Designing a small binder for a bacterial hydrogenase maturation protease

The binder covers a helical surface of the protease where exposed isoleucine and leucine side chains lie among charged glutamates and an arginine. Every structure and binding outcome described here is computed, and none has been measured.

Target sequence: MDTISIIGIGNMLMCDEGFGVHVIHYLEENYIFPDFVRLVDCGTAGIYMAPFFEDADRVIIVDVVQVEDEAPGTVLSLRHGDMMACSIQSSMSPHQIGVLEILEICKLRGNIPQQVEFCLVVPEKLEPGLELSKTLASRVPEVAENIVEDLRSQGFQI

Starting binder, 63 residues: SREEEEEIELLEREGLDAKEMKEEVKEEGGSVEAYYKVLEKIREKLPKYRLSLEIFRKFVEIL

A model of the two together, with the target as the first chain:
Amino acid sequence: MDTISIIGIGNMLMCDEGFGVHVIHYLEENYIFPDFVRLVDCGTAGIYMAPFFEDADRVIIVDVVQVEDEAPGTVLSLRHGDMMACSIQSSMSPHQIGVLEILEICKLRGNIPQQVEFCLVVPEKLEPGLELSKTLASRVPEVAENIVEDLRSQGFQI
Amino acid sequence: SREEEEEIELLEREGLDAKEMKEEVKEEGGSVEAYYKVLEKIREKLPKYRLSLEIFRKFVEIL
């Protein structure tokens, strides 16, 4: 049985930096997933997220990304190869670079998932606080629905 | 490949020994933590994020 992990990353104490975790909570509250789909709240787990990558055939990472010249709330869908090969790395925060570093380690260990996708949103507010900006809060249902629609299009019953 | 060789030589001039780092990973059983320590050593010498990932990948390929 192929395992799919949907992983929310970010610090919920820093407003929009918690976006990925909020999307995981939204998915938990609004959808019922088959047992081979795992919803994971990784928060700020660092290298401890590696088992969730290595134990899955497909990984969908939900996070924020600060990209120069992109408006807050912009949604980006990138594959692992796009993240590794493109010049976008120079505009990424240490947060996203850290995730790529952990994935590279998983690859060296022979345990990288067959598919890794990044669902990213440009943040508006990155300061201490427990709530998303209005802009990013409005993106939570959109990103969640895009993930569910993508899985349904591949024949998964959700 | 000429860029690859130059980057590896730079690491060696900065005191990073590929053979020693390979042995350190083996001694720790190839754990995630062991590889991360190697990456941190590379990052300390070459602080640009993009460069450290490319160097790390190439460094391991020769191990």
């Amino acid at each position: 049985m192929d395992t799919i992990s949907i992983i929310g990353i970010g610090n919920m104490l820093m407003c929009d930096e918690g976006f990925g975790v909020h999307v995981i909570h939204y998915l938990e509250e609004n959808y019922i997933f088959p047992d081979f789909v795992r919803l994971v709240d990784c928060g700020t787990a660092g290298i401890y997220m590696a088992p969730f990558f290595e134990d899955a055939d497909r990984v969908i990472i939900v996070d924020v990304v600060q990209v120069e010249d992109e408006a807050p709330g912009t949604v980006l869908s990138l594959r692992h190869g796009d993240m590794m090969a493109c010049s976008i790395q120079s505009s990424m925060s240490p947060h996203q670079i850290g995730v790529l570093e952990i994935l590279e380690i998983c690859k060296l260990r022979g345990n990288i998932p067959q598919q890794v996708e990044f669902c990213l949103v440009v943040p508006e507010k990155l300061e201490p606080g427990l709530e998303l900006s209005k802009t990013l809060a409005s993106r939570v249902p959109e990103v969640a629905e895009n993930i569910v629609e993508d899985l349904r299009s591949q024949g998964f019953q959700i | 490949s000429r860029e690859e060789e130059e980057e590896i030589e730079l690491l060696e001039r900065e005191g990073l020994d590929a053979k020693e780092m390979k042995e350190e990973v083996k001694e720790e059983g190839g754990s995630v933590e062991a590889y991360y320590k190697v990456l941190e050593k590379i990052r300390e010498k070459l602080p640009k994020y993009r460069l450290s990932l490319e160097i790390f990948r190439k460094f391991v390929e020769i191990l």

The binder presents its third and fourth helices to this surface and serves as the first working design. Every change is to a binder residue, and each step is compared with the working design, the best so far.

Which way does predicted affinity move with Tyr36 to Asn, Tyr49 to Glu, Arg57 to Lys and Ile62 to Ser? On the target, Tyr36 touches Ile47 and Ile105, Tyr49 touches Pro94 and Ile97, and Arg57 pairs with Glu104; Ile62 has no steady partner. It falls sharply, and no reliable complex emerges. Losing two rings from nonpolar surfaces may be responsible.

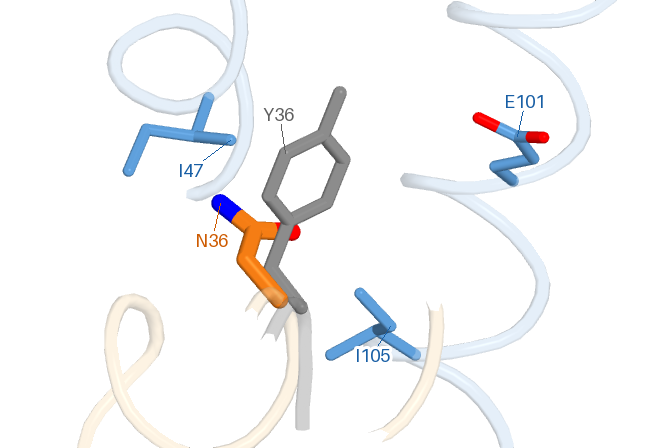
Tyr36 to Asn, overlaid on the earlier pose near target Ile47, Glu101 and Ile105, with the old side chain gray, the new one orange and target residues blue. Only one of the repeated predictions is pictured each time, with dashes for its possible hydrogen bonds; the text follows the consensus of the predictions, so the two can differ.

True or false: Ser31 to Thr with Arg50 to Leu loosens predicted binding? Ser31 grazes target Arg109, and Arg50 makes no lasting contact. False; binding is predicted to tighten, and this becomes the working design. Neither new residue adds a contact, but binder Tyr36 gains a hydrogen bond to target Glu101, so the benefit may be indirect.

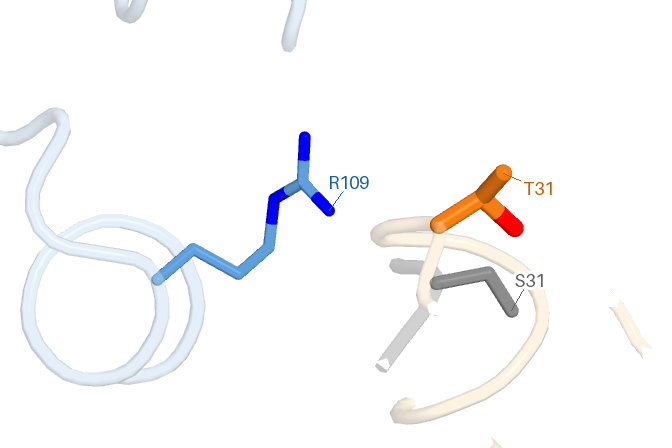
Ser31 to Thr, beside target Arg109.

Is complex formation favoured by Leu39 to Trp and Phe56 to His? In the working design, Leu39 rests on target Ile105 and Phe56 on target Glu101. It is strongly disfavoured in the prediction, with no dependable placement. Tryptophan may be too bulky here, or histidine too polar.

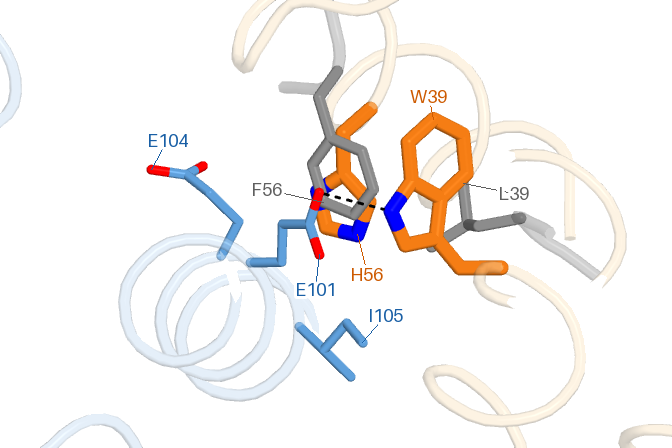
Phe56 to His and Leu39 to Trp, with target Glu101, Glu104 and Ile105.

Where does affinity go with Gly30 to Tyr, Thr31 to Tyr, Tyr36 to Val and Phe56 to Lys? Gly30's backbone hydrogen-bonds to target Arg109, which Thr31 brushes; Tyr36 meets target Ile47, Ile105 and Glu101, and Phe56 also meets that glutamate. Predicted affinity drops steeply, leaving the binding mode uncertain. Two rings leave the interface, and the loop may need glycine's flexibility.

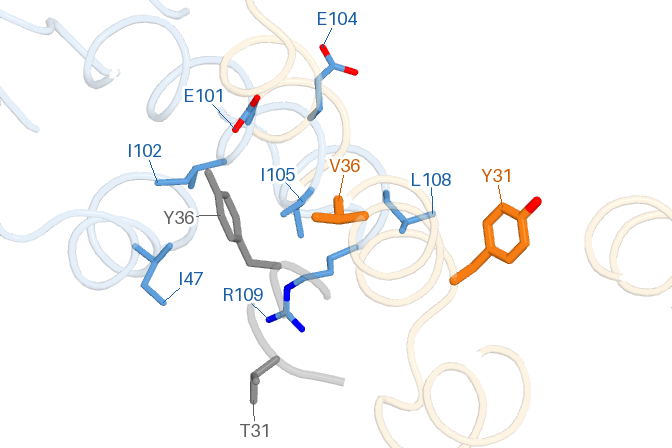
Thr31 to Tyr and Tyr36 to Val, overlaid on the earlier pose near target Ile47, Ile105 and Arg109.

True or false: Val32 to Tyr, Arg43 to His, Phe56 to Asn and Arg57 to Lys weaken binding? Val32 nestles among target Ala50, Ile105 and Arg109. Arg43 forms a salt bridge with target Glu101, which Phe56 touches, and Arg57 forms one with target Glu104. True; predicted binding is much weaker, with no convincing complex. Crowding at position 32 and a lost charge pair at 43 are both plausible causes.

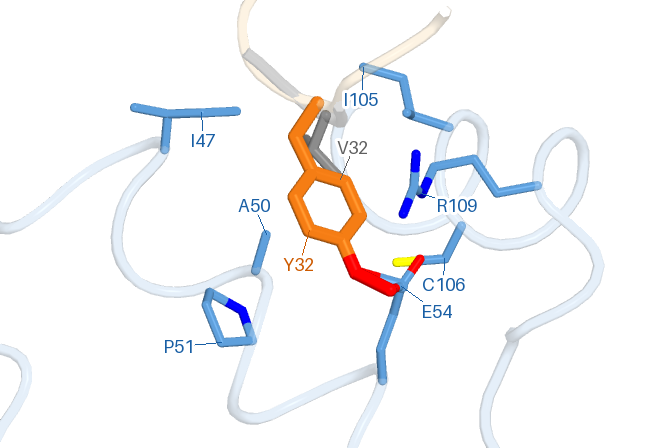
Val32 to Tyr, among target Ala50, Ile105 and Arg109.

Do Tyr35 to Gln and Leu53 to Met favour the complex? Tyr35 lies across target Ile105, Leu108 and Arg109, and Leu53 against target Met84, Leu100 and Glu101. They are predicted to disfavour it heavily, and the binder finds no clear seat. Glutamine probably covers this greasy patch poorly, though methionine may share the blame.

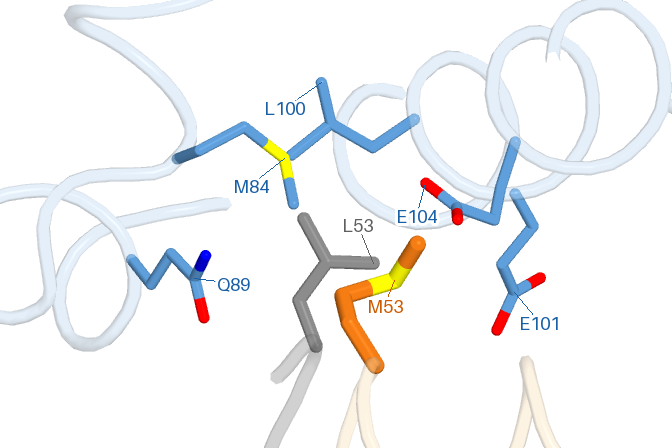
Leu53 to Met, near target Met84, Leu100 and Glu101.

How does affinity respond to Phe56 to Leu and Arg57 to Lys? Phe56 contacts target Glu101, while Arg57 pairs with target Glu104, touches target Met84 and sits near the like-charged target Lys107. Computed affinity plunges, and no trustworthy pose remains. Both changes preserve general character, so side-chain shape may matter too.

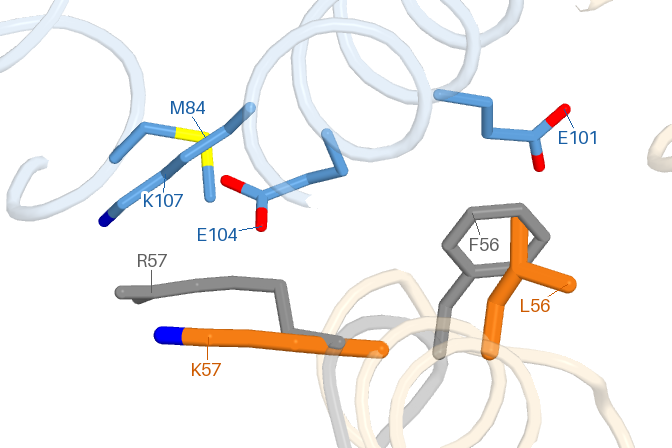
Arg57 to Lys and Phe56 to Leu, with target Met84, Glu101, Glu104 and Lys107.

True or false: Arg43 to Leu with Arg57 to Gln binds less tightly? The arginines form salt bridges with target Glu101 and Glu104 respectively. True, by a wide predicted margin, and without a settled pose. Removing both positive charges likely leaves the glutamates poorly complemented.

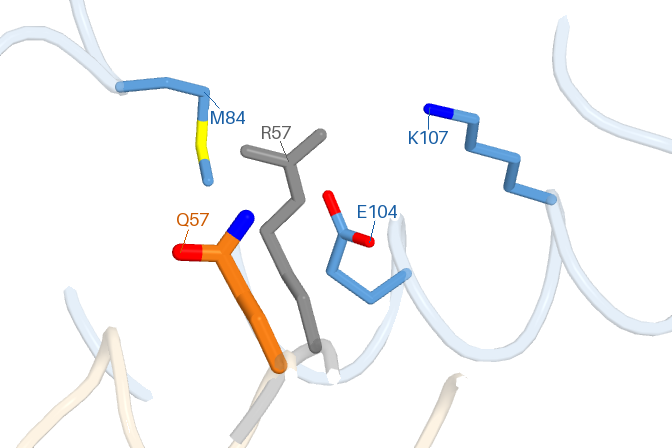
Arg57 to Gln, near target Met84, Glu104 and Lys107.

Is association helped by Tyr36 to Leu and Arg43 to Asn? Tyr36 covers target Ile47 and Ile105, and both residues bond to target Glu101. The prediction is that it is hindered. Leu36 keeps both isoleucines and adds target Ile97 and Ile102, while Asn43 only skims target His95 and Gln96. The extra nonpolar contact apparently cannot repay the two lost bonds to the glutamate.

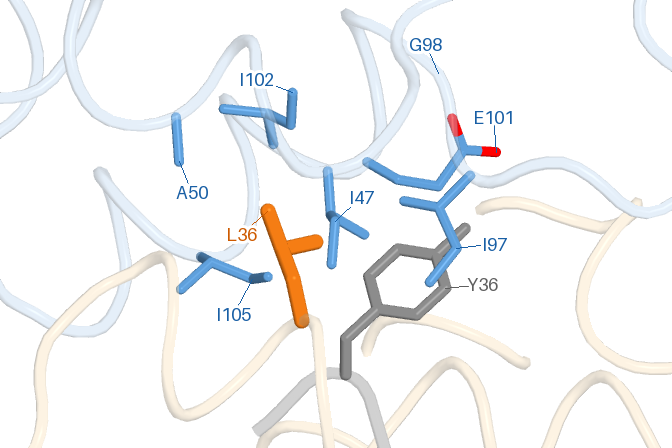
Tyr36 to Leu, with target Ile47, Ile97, Glu101, Ile102 and Ile105.

Which direction does affinity take with Val32 to Leu, Glu33 to Asp, Leu53 to Met and Leu63 to Arg? On the target, Val32 touches Ala50, Ile105 and Arg109, Glu33 touches Ile47, Leu53 touches Met84, Leu100 and Glu101, and Leu63 grazes Leu108. Far downward in the model, with no credible docking. Small differences in shape may spoil a close fit, but no single cause stands out.

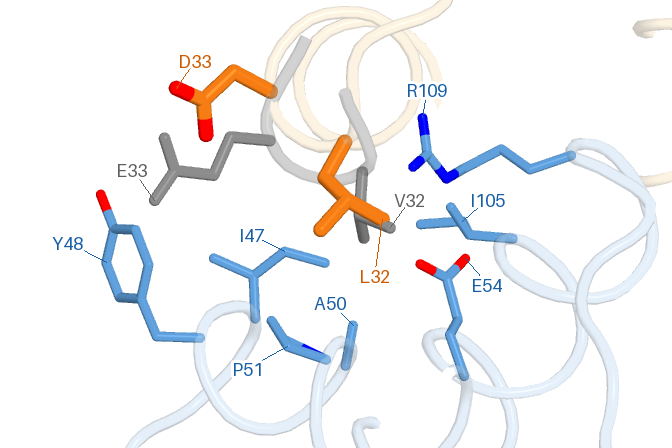
Val32 to Leu and Glu33 to Asp, near target Ile47, Ala50, Ile105 and Arg109.

True or false: Tyr35 to Trp, Leu39 to Phe, Phe59 to Thr and Ile62 to Ser reduce affinity? Tyr35 spans target Ile105, Leu108 and Arg109, Leu39 touches target Ile105, and the other two lack steady partners. False; predicted affinity rises, and all four join the working design. Trp35 keeps the same partners, Phe39 extends to target Glu101, Glu104 and Leu108, and Thr59 and Ser62 stay clear. The binder shifts, with its Tyr49 replacing Tyr36 as hydrogen-bond partner of target Glu101. The larger rings may fill the surface better, though neither is tested alone.

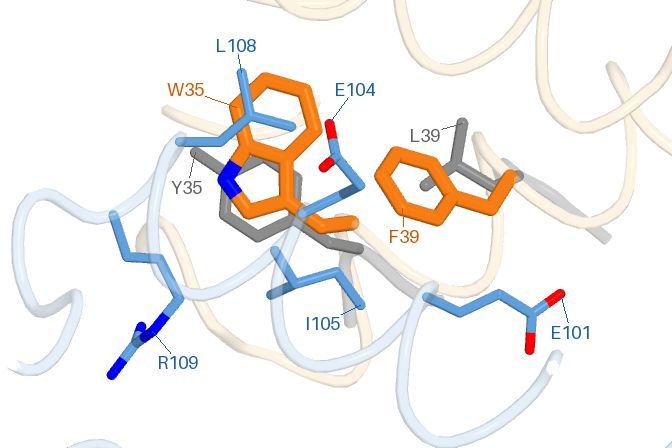
Tyr35 to Trp and Leu39 to Phe, with target Glu101, Glu104, Ile105, Leu108 and Arg109.

Is the complex favoured by Val32 to Phe and Arg57 to Lys? Val32 sits among target Ala50, Ile105 and Arg109; Arg57 pairs with target Glu104 and now leans on target Lys107 and Leu108. It is predicted to be greatly disfavoured. Phe32 adds target Glu54 and Ile102, while Lys57 keeps only its partner glutamate, and binder Leu53 loses its contacts. The ring may wedge the helices away, or lysine may cover too little.

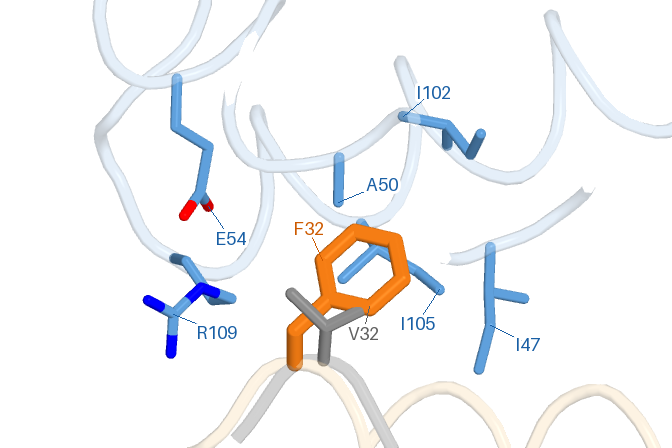
Val32 to Phe, among target Ala50, Glu54, Ile102, Ile105 and Arg109.

What happens to affinity with Glu6 to Lys, Trp35 to Tyr, Tyr49 to Lys and Glu54 to Lys? Glu6 has no steady contact. On the target, Trp35 covers Ile105, Leu108 and Arg109, Tyr49 touches Ile97 and bonds to Glu101, and the binder's Glu54 brushes Met84, Ile88 and Glu104. Predicted affinity falls a long way, with no secure placement. Tyrosine is tolerated at 35 in earlier designs, which casts some suspicion on the lysines.

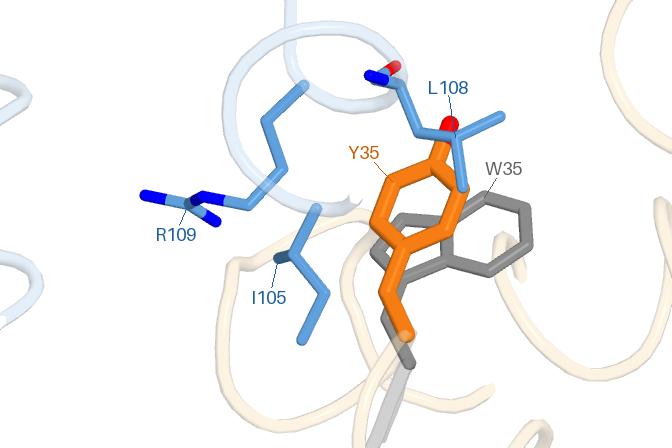
Trp35 to Tyr, overlaid on the earlier pose near target Ile105, Leu108 and Arg109.

True or false: Asp17 to Ser and Glu40 to Gln make binding looser? Neither original residue steadily touches the target. False; predicted binding is far tighter, and both enter the working design. Ser17 remains outside the interface, Gln40 grazes target Glu101, and binder Leu51 and Glu54 settle against target Ile88. Shedding two negative charges may ease repulsion from the target's glutamates; the contacts alone hardly explain so large a gain.

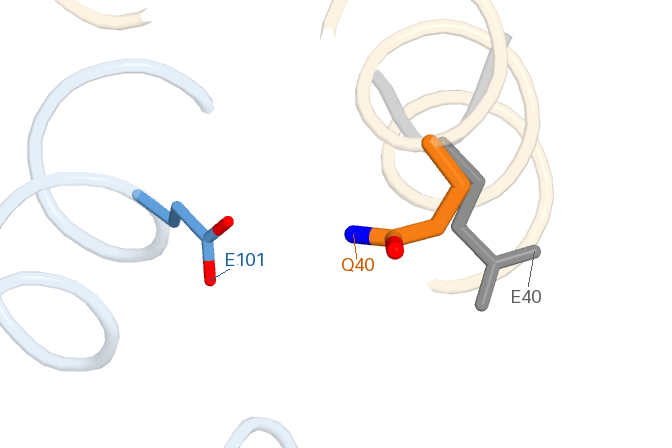
Glu40 to Gln, beside target Glu101.

Do Tyr36 to Val and Tyr49 to Lys promote the complex? Tyr36 lies on target Ile47 and Ile105, and Tyr49 hydrogen-bonds to target Glu101. They are predicted to work strongly against it, and no pose is well supported. Valine probably covers too little, and lysine's charge may be no substitute for a ring.

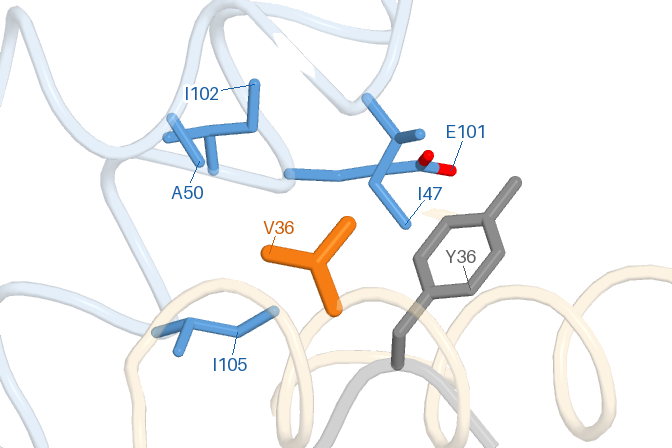
Tyr36 to Val, near target Ile47, Glu101 and Ile105.

Which way does affinity shift with Phe39 to Val, Leu50 to Glu, Glu54 to Gln and Glu61 to Asn? On the target, Phe39 touches Glu101, Glu104, Ile105 and Leu108, Leu50 now touches Met84 and Ser87, the binder's Glu54 touches Met84 and Ile88, and Glu61 skims Lys107. Steeply downward, by prediction. Val39 retains only target Ile105, Glu50 and Gln54 disengage, and Asn61 brushes target Leu108. Lost packing at both the centre and the edge probably explains the fall.

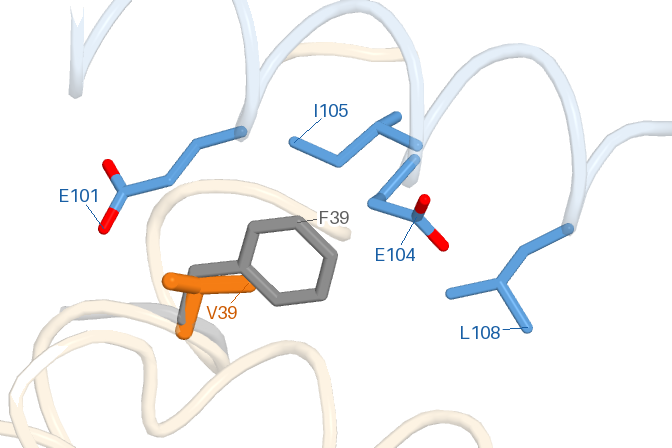
Phe39 to Val, with target Glu101, Glu104, Ile105 and Leu108.

The best design carries Ser17, Thr31, Trp35, Phe39, Gln40, Leu50, Thr59 and Ser62. It has a confidently modelled interface and is predicted to bind far better than the starting binder.

Its sequence: SREEEEEIELLEREGLSAKEMKEEVKEEGGTVEAWYKVFQKIREKLPKYLLSLEIFRKTVESL

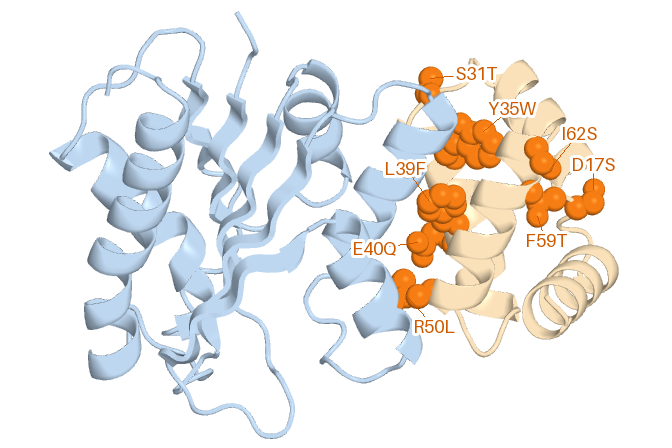
The whole complex, with the target pale blue, the binder pale orange and side chains that differ from the start as orange spheres.

The predictions favour covering target Ile47, Ile105 and Leu108 with aromatic rings, supplied by binder Trp35, Tyr36 and Phe39. Beside them, they favour a compact Val32 and a Gly30 whose backbone bonds to target Arg109. Binder Tyr49 offers a hydrogen bond to target Glu101, Arg57 pairs with target Glu104, and Leu50 and Leu51 cover the edge around target Met84 and Ile88.

They argue against enlarging binder position 32, shrinking the central rings, replacing Arg43, Leu53, Phe56 or Arg57, and keeping spare negative charge near the target's glutamates. Because every step combines changes, these preferences are inferences from groups of changes.